Scientist: How does an antibody grip a largely helical surface that mixes small and oily side chains with charged ones? The target is a dinitrogenase iron-molybdenum cofactor biosynthesis domain-containing protein from Bacteroidota.

Its sequence: MKIAITSTGNTMDSMIDARFGRCAWFLIYDTETKLHNVLKNPAAEAEEGAGPAAVKFVAAQGVQKIVSGEFGVKIRPLLEELGVEMIANKESEKRVSEIIEMFNN

The starting antibody Fv: VH: EVQLVESGGGLVQPGGSLRLSCAASGFTFSSYNMNWVRQAPGKGLEWVSWILPGSRIPYYADSVKGRFTISRDNAKNSLSLQMNSLRDEDTAVYYCARLLVNQPTLGMDVWGQGTTVTVSS VL: DIQMTQSPSSVSASVGDRVTITCRASQGIGYFLAWYQQKPGKAPKFLIYAADNLQSGVPSRFSGSGSGTDFTLTISSLQPEDFATYYCLQTFLLKNTFGGGTKVEIK

A model of the two together, with the target as the first chain:
């Protein structure tokens, strides 16, 4: 299964980015291969429409789940329509690697 | 060289079915979002459907939803469009297209030459 | 859904003319707009992405501008090979939408 994690930096030691639409990076983790890929969010600097553009971008990576701090009310229906499960990390100060370990059972 | 080649077009009666295929070569097909776009005679371009690299839930234009099914076979580098309950307004040239560097916000960079579907009594 | 309105629907022009084509979105789409060129009997050719970025191999006489709802494709000095139909495409929403097209014809 592939999951996306919004990240403030381009490494697994980076902090979760609380923003979905304007997050700095998406870290794509494959739970079967244990490999990851880090992609700069092309929507982060859009003057408008960052949320929908980010949804389209991250869904194109083939993820089943996405972990972020918050998902805006307009974003949730779009991700549901695409069959992407939203996981809101309500705890501040988590690293991407900590989220990944939650999926490695 | 990157190539997309459509096939399976033809003449079909209203209510009939047809299956289009798109053979891909020269790139890692399994990594790309793939699209169908059609063009009715004398008309503009109409986006039909896209499918994600991981065979995620496909997405459709309202005009074809429930009648058309996009699918892919990553082992065969093949994209398909099953068209059921065909109508006169489905008459078009159908193009297979791939997204620019797998970034859906940038557009479709490689197109096939198209295959013609004619729905006629 | 987003509607894309292209204008004009056609334009008659001579070689060397400056041609301007506009595309208007029914809501703000940021810069998520692409331009395509299509010649009769052929597949569309990708010209411009993200409103103003030229695709590799596209002549520098083509340029794009705009953001939000109003976008422009400009051909600074029309060449014989530029007589074609031009389409805009919004890539902002999950459903992509083409404009109606602008046919550039020989005057």
């Amino acid at each position: 299964m592939k999951i996306a994690i919004t990240s403030t930096g381009n490494t697994m030691d980076s902090m979760i980015d609380a923003r979905f639409g304007r997050c700095a990076w998406f870290l794509i983790y494959d739970t079967e291969t244990k490999l990851h890929n880090v992609l700069k969010n092309p929507a982060a600097e859009a003057e408008e429409g960052a949320g929908p553009a980010a949804v389209k971008f991250v869904a194109a990576q083939g993820v089943q789940k996405i972990v972020s701090g918050e998902f805006g009310v307009k974003i949730r229906p779009l991700l549901e329509e695409l069959g992407v499960e939203m996981i809101a990390n309500k705890e501040s100060e988590k690293r991407v690697s900590e989220i990944i370990e939650m999926f490695n059972n | 060289e990157v190539q997309l080649v459509e096939s399976g077009g033809g003449l079909v009666q209203p209510g009939g079915s047809l299956r289009l295929s798109c053979a891909a070569s020269g790139f890692t097909f399994s990594s790309y979002n793939m699209n169908w776009v059609r063009q009715a005679p004398g008309k503009g371009l109409e986006w039909v459907s896209w499918i994600l690299p991981g065979s995620r839930i496909p997405y459709y234009a309202d005009s074809v939803k429930g009648r058309f099914t996009i699918s892919r076979d990553n082992a065969k580098n093949s994209l398909s469009l099953q068209m059921n309950s065909l109508r006169d307004e489905d008459t078009a040239v159908y193009y297979c297209a791939r997204l620019l560097v797998n970034q859906p916000t940038l557009g479709m960079d490689v197109w096939g030459q198209g295959t013609t579907v004619t729905v006629s009594s | 859904d987003i509607q894309m309105t292209q204008s004009p629907s056609s334009v008659s022009a001579s070689v060397g003319d400056r041609v301007t084509i506009t595309c208007r979105a029914s809501q703000g789409i940021g810069y998520f707009l692409a331009w395509y060129q299509q010649k009769p009997g052929k597949a569309p050719k990708f010209l411009i992405y993200a409103a103003d970025n030229l695709q590799s191999g596209v002549p520098s006489r083509f340029s794009g501008s705009g953001s939000g709802t109003d976008f422009t494709l400009t051909i600074s000095s029309l060449q014989p090979e530029d007589f074609a139909t031009y389409y805009c495409l919004q890539t902002f929403l999950l459903k992509n939408t083409f404009g109606g097209g602008t046919k550039v014809e020989i005057k």

Colleague: It needs to match shape while giving buried polar groups partners. All structures and binding effects here are a model's predictions, presumably reasonable but unmeasured. Binder residues are labelled HC (heavy chain) or LC (light chain); the rest are the target's. Each chain is numbered sequentially.

Scientist: How do leucine in place of HC Pro53 and arginine in place of HC Gly54 look for binding?

Colleague: Promising: predicted binding improves, making this the baseline. The proline only grazes Ala60, and the glycine has no steady partner. Now leucine rests against Gly62, while arginine hydrogen-bonds to that residue's backbone and meets Gln64. The pose shifts, bringing HC Leu106 against Lys56.

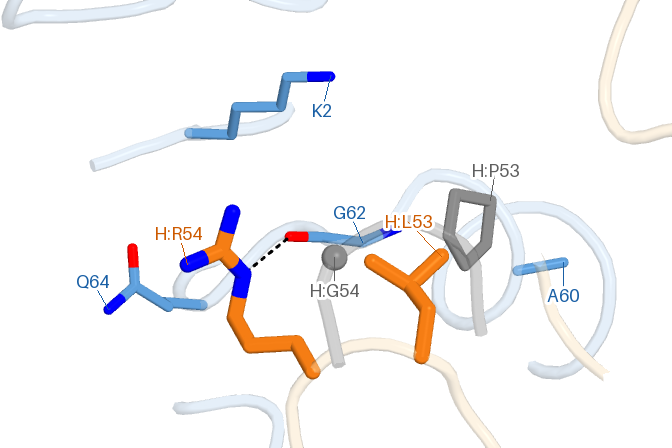
Leucine replaces HC Pro53 and arginine HC Gly54 near Gly62 and Gln64, with old side chains gray, new ones orange and target residues blue. Each close-up shows one of several predicted models, with close polar atoms joined by dashes; only those that persist from model to model count as bonds in the text.

Scientist: Do isoleucine in place of HC Asn33 and tyrosine in place of LC Phe32 reduce affinity?

Colleague: Yes, predicted affinity drops sharply, and no reliable pose emerges. Isoleucine cannot reproduce asparagine's hydrogen bond to the Ala60 backbone, and tyrosine adds a hydroxyl to a ring lying against Pro42. Either could be responsible.

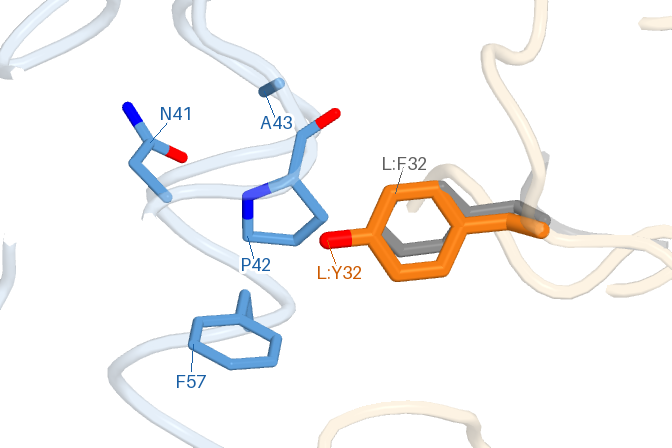
Tyrosine replaces LC Phe32 near Pro42 and Phe57, overlaid on the baseline pose.

Scientist: Could you help me understand how recognition responds to aspartate in place of HC Ser31, asparagine in place of HC Pro104 and phenylalanine in place of LC Leu94?

Colleague: Modelled recognition improves, so all three stay. Where proline merely brushes the target, asparagine meets Leu39 and hydrogen-bonds to the Lys40 backbone. Phenylalanine extends leucine's Lys56 contact to Val55. HC position 31 has no steady contact either way.

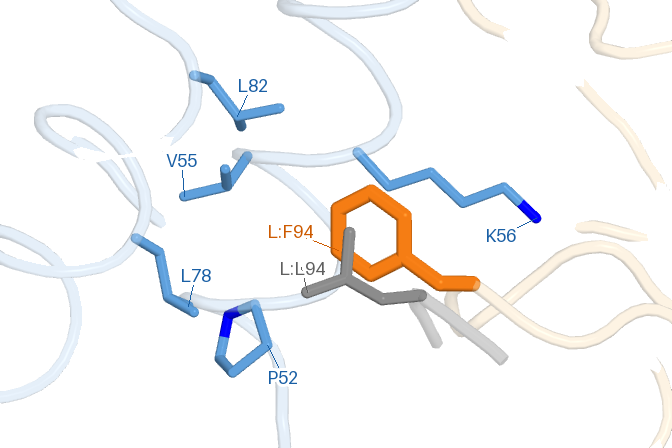
Phenylalanine replaces LC Leu94 near Val55 and Lys56.

Scientist: Are leucine in place of HC Arg54, methionine in place of LC Gly30 and histidine in place of LC Phe94 gain-of-affinity swaps?

Colleague: No, they greatly reduce predicted affinity, leaving the pose uncertain. Leucine cannot supply arginine's hydrogen bonds to the backbones of Val63, Leu82 and Gly83. The more polar histidine may also cover Val55 and Lys56 less well.

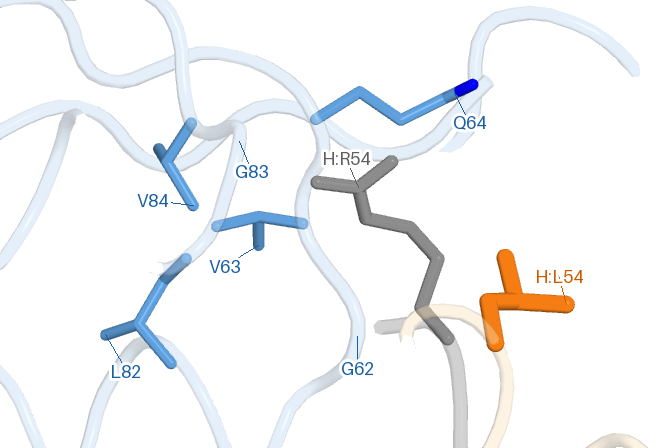
Leucine replaces HC Arg54 near Val63, Leu82 and Gly83, overlaid on the baseline pose.

Scientist: Is binding better with threonine in place of HC Ile57 and glutamate in place of HC Asn104, or not?

Colleague: Not. It's predicted to be worse. Threonine trades Leu82 packing for a bond to the Glu81 backbone. Glutamate loses the Lys40 bond, perhaps because its side chain cannot donate hydrogen bonds, and HC Arg54 loses its backbone partners too.

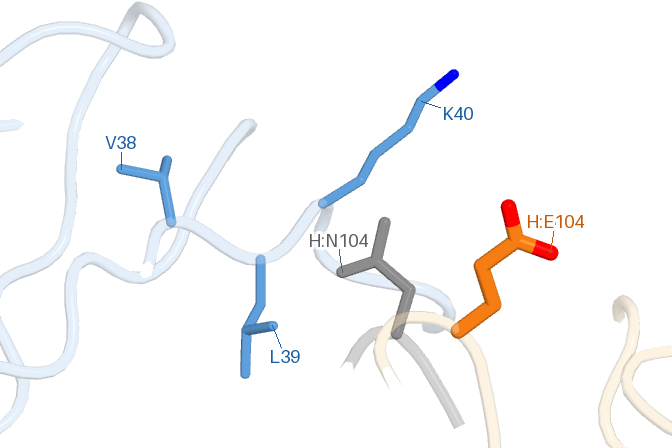
Glutamate replaces HC Asn104 near Leu39 and Lys40.

Scientist: How do asparagine in place of HC Trp50, lysine in place of LC Thr91 and tyrosine in place of LC Phe92 look for binding?

Colleague: Very poor; predicted binding deteriorates badly, with no dependable pose. The tryptophan ring covering Lys56 and Ala60 disappears, and a positive charge arrives where threonine's backbone bonds to Lys56, plausibly causing repulsion.

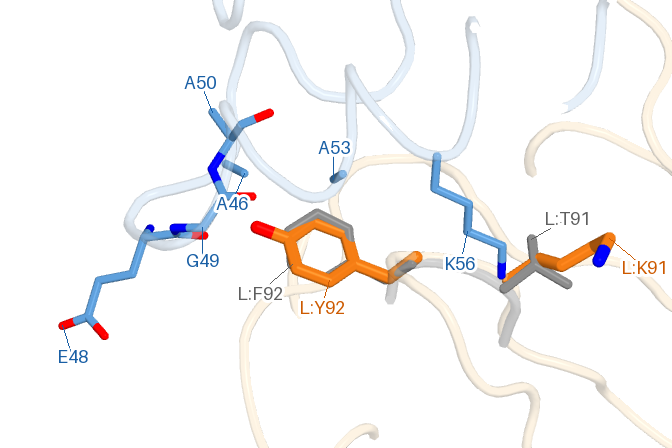
Lysine replaces LC Thr91 and tyrosine LC Phe92 near Ala53 and Lys56, overlaid on the baseline pose.

Scientist: Do threonine in place of HC Val101 and aspartate in place of LC Asn96 reduce affinity?

Colleague: No, computed affinity increases, giving a new baseline. Asparagine's hydrogen bond to Lys56 becomes a salt bridge, a plausible source of the gain. Threonine has no steady contact where valine skims Ala60 and Gln61. Elsewhere, HC Tyr59 gains a bond to Glu81, while HC Arg54 loses some backbone bonds.

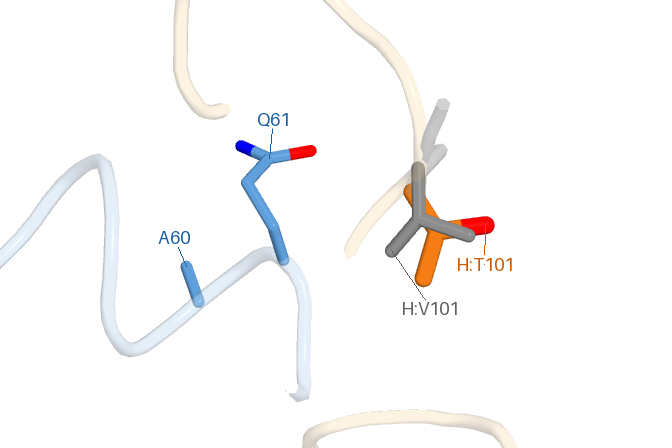
Threonine replaces HC Val101 near Ala60 and Gln61.

Scientist: I wonder how recognition changes with methionine in place of HC Leu99, glutamine in place of LC Thr91 and aspartate in place of LC Phe92.

Colleague: Predicted recognition suffers. Glutamine loses the backbone bond to Lys56, and the small, charged aspartate only skims Ala46, Gly49 and Ala53, which phenylalanine covers. Methionine, like leucine, hardly reaches Ala60.

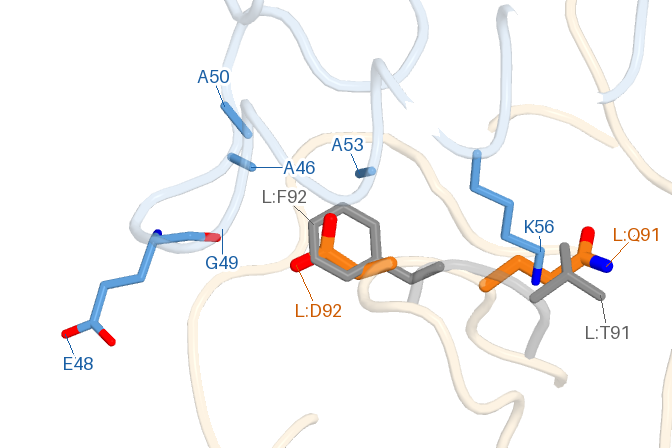
Glutamine replaces LC Thr91 and aspartate LC Phe92 near Ala46, Ala53 and Lys56.

Scientist: Do threonine in place of HC Leu53, leucine in place of HC Asn102 and glutamate in place of LC Gly30 bring a gain in affinity?

Colleague: Yes, predicted affinity improves, and this candidate becomes the baseline. Glutamate reaches Ala46, whereas glycine just brushes Pro42. Threonine, like its predecessor, grazes Gly62, and the new leucine gives up a backbone bond to Gln61. These mixed changes don't clearly explain the gain.

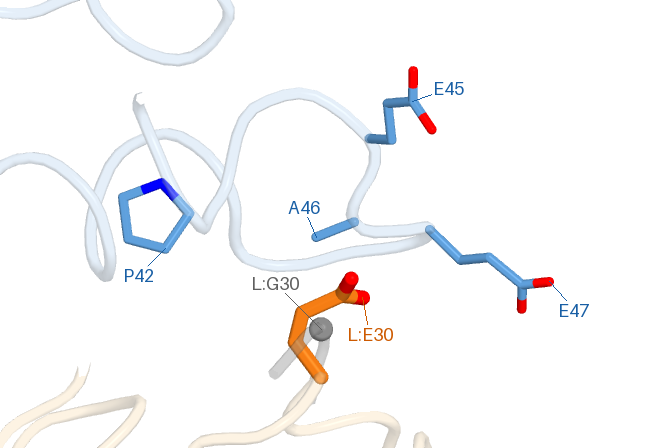
Glutamate replaces LC Gly30 near Pro42 and Ala46.

Scientist: Is binding better with glutamate in place of HC Leu106, serine in place of LC Glu30 and leucine in place of LC Phe94, or not?

Colleague: Not. It's predicted to be far worse, without a trustworthy pose. HC Leu106 nestles against Lys56, Phe57 and Ala60, where burying a charge is probably costly. The other swaps shrink side chains touching Ala46, Lys56, Leu78 and Leu82.

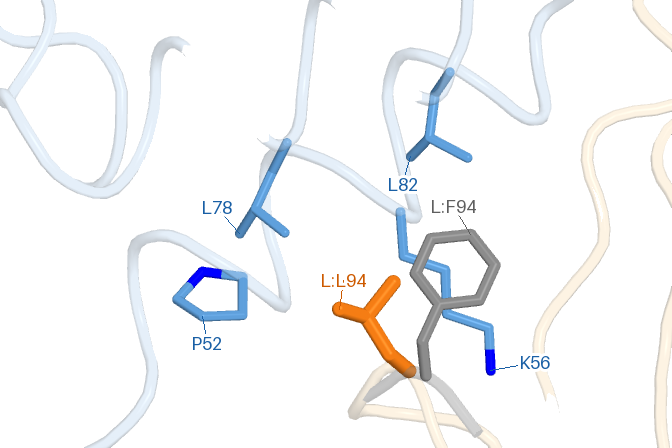
Leucine replaces LC Phe94 near Lys56, Leu78 and Leu82, overlaid on the baseline pose.

Scientist: How do leucine in place of HC Thr53, threonine in place of HC Ile57 and leucine in place of HC Met108 look for binding?

Colleague: Unremarkable, with predicted binding about unchanged, so the baseline stands. HC Leu53 sits more firmly against Gly62, while HC Thr57 exchanges Leu82 packing for an Glu81 backbone bond. HC position 108 still has no steady contact.

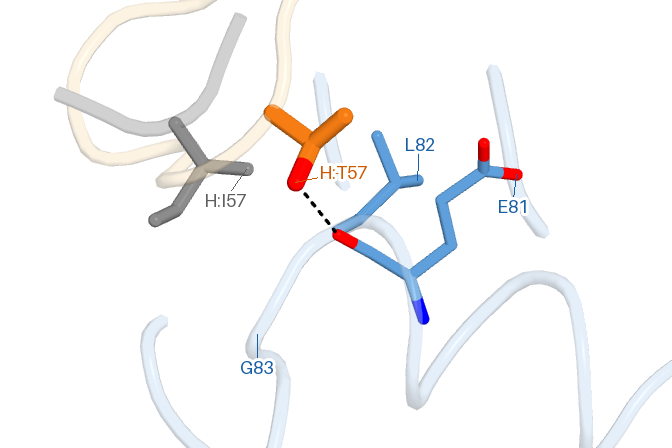
Threonine replaces HC Ile57 near Glu81 and Leu82.

Scientist: Do leucine in place of HC Thr53, glutamate in place of LC Gln55 and proline in place of LC Lys95 reduce affinity?

Colleague: No, modelled affinity rises, and all three are kept. Leucine again firms up the Gly62 contact, and LC Phe92 gains Ala46. Neither swapped LC position steadily touches the target before or after, though proline might stiffen its loop.

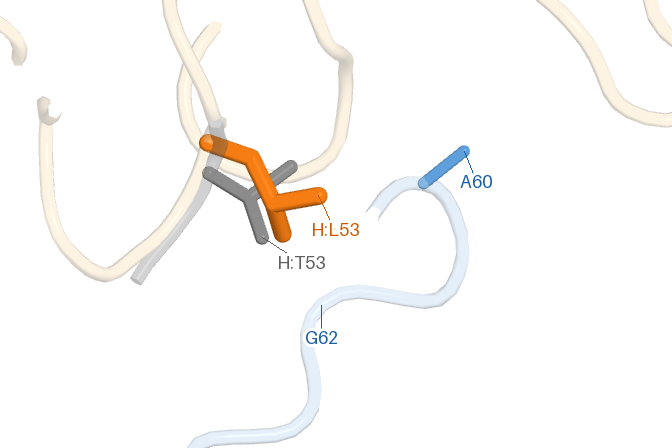
Leucine replaces HC Thr53 near Ala60 and Gly62.

Scientist: Could you explain how recognition responds to arginine in place of HC Leu99 and tryptophan in place of LC Phe32?

Colleague: Predicted recognition suffers severely, with no convincing pose. Arginine brings a bulky charge where leucine grazes Ala60, and tryptophan may be too large for phenylalanine's place against Pro42 and Phe57.

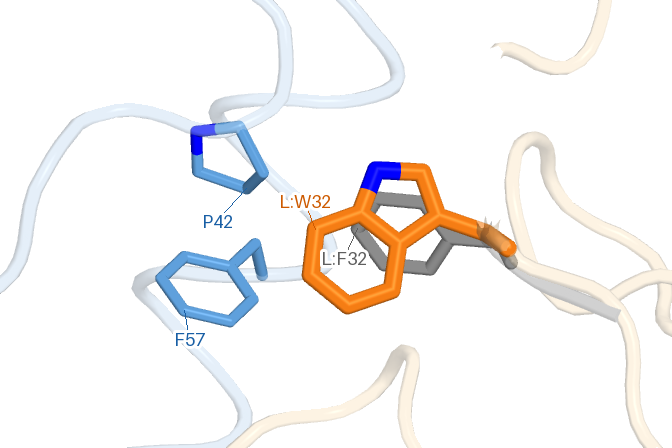
Tryptophan replaces LC Phe32 near Pro42 and Phe57, overlaid on the baseline pose.

Scientist: Are alanine in place of HC Thr101 and tyrosine in place of LC Phe94 gain-of-affinity swaps?

Colleague: No, they greatly reduce expected affinity. In this baseline, threonine touches Phe57 and hydrogen-bonds to Gln61; alanine meets only Ala60. Tyrosine keeps Lys56 but loses Leu82, perhaps because its hydroxyl suits that oily neighbour poorly.

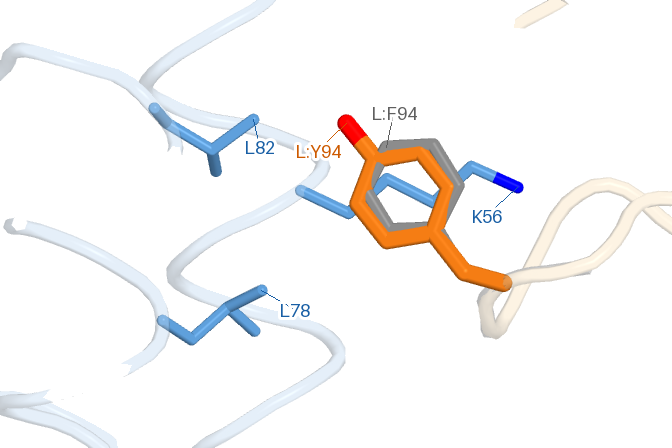
Tyrosine replaces LC Phe94 near Lys56 and Leu82.

Scientist: Is binding better with threonine in place of HC Ile57 and serine in place of LC Phe32, or not?

Colleague: Not better; it's predicted to be about the same, so neither is kept. Serine surrenders most of the ring's contact with Pro42 and Phe57. Threonine retains Leu82 packing and adds a bond to its backbone, possibly compensating.

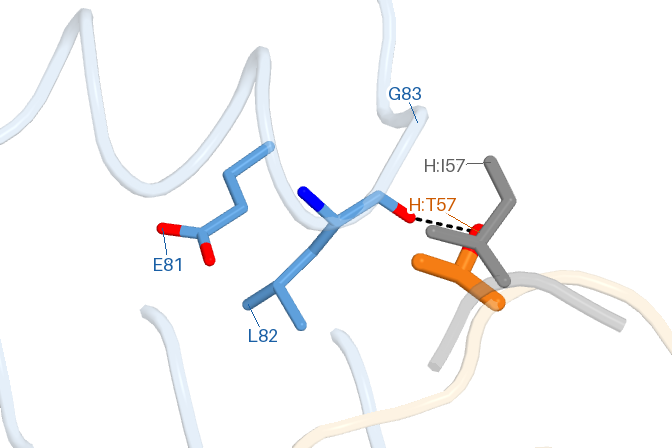
Threonine replaces HC Ile57 near Leu82 and Gly83.

Scientist: How do glutamine in place of HC Asn104, glutamate in place of LC Phe92 and tryptophan in place of LC Phe94 look for binding?

Colleague: Very poor; computed binding deteriorates steeply, and the pose is unresolved. Glutamate puts charge where phenylalanine covers Ala43, Ala46 and Ala53. Glutamine may overshoot the Lys40 backbone, and tryptophan may crowd Lys56 and Leu82.

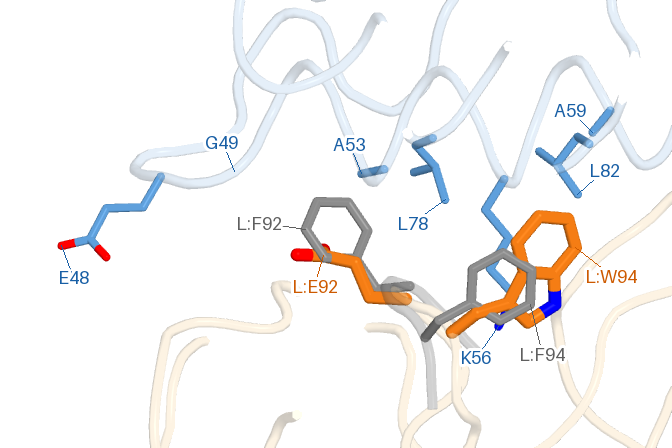
Glutamate replaces LC Phe92 and tryptophan LC Phe94 near Ala53, Lys56 and Leu82, overlaid on the baseline pose.

Scientist: Which candidate is best overall?

Colleague: The one that introduces LC Pro95, with a confidently modelled interface and far better predicted binding than the start. It carries HC Asp31, Leu53, Arg54, Thr101, Leu102 and Asn104, plus LC Glu30, Glu55, Phe94, Pro95 and Asp96.

Its sequence: VH: EVQLVESGGGLVQPGGSLRLSCAASGFTFSDYNMNWVRQAPGKGLEWVSWILLRSRIPYYADSVKGRFTISRDNAKNSLSLQMNSLRDEDTAVYYCARLLTLQNTLGMDVWGQGTTVTVSS VL: DIQMTQSPSSVSASVGDRVTITCRASQGIEYFLAWYQQKPGKAPKFLIYAADNLESGVPSRFSGSGSGTDFTLTISSLQPEDFATYYCLQTFLFPDTFGGGTKVEIK

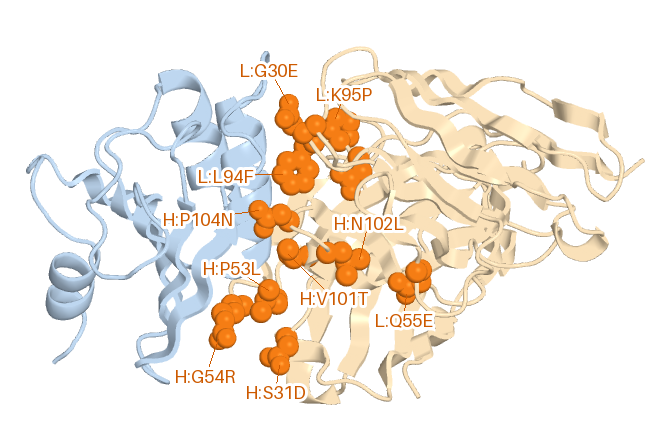
The whole final complex, with the target pale blue, the binder pale orange and side chains differing from the start as orange spheres.

Scientist: So what does this target want from a binder?

Colleague: The swaps come in groups, so individual preferences are inferences. The predictions favor surrounding Lys56 with a carboxylate from LC Asp96, a backbone bond from LC Thr91, and hydrophobic surfaces from HC Trp50, HC Leu106 and LC Phe94. They favor LC Phe92 over the alanine patch, and short, neutral hydrogen-bonding groups around it: HC Asn33 for the Ala60 backbone, HC Asn104 for the Lys40 backbone and HC Thr101 for Gln61.

They disfavor candidates with charge at LC positions 91 or 92 or HC positions 99, 104 or 106, a larger ring at LC position 32, or a more polar or bulkier ring at LC position 94.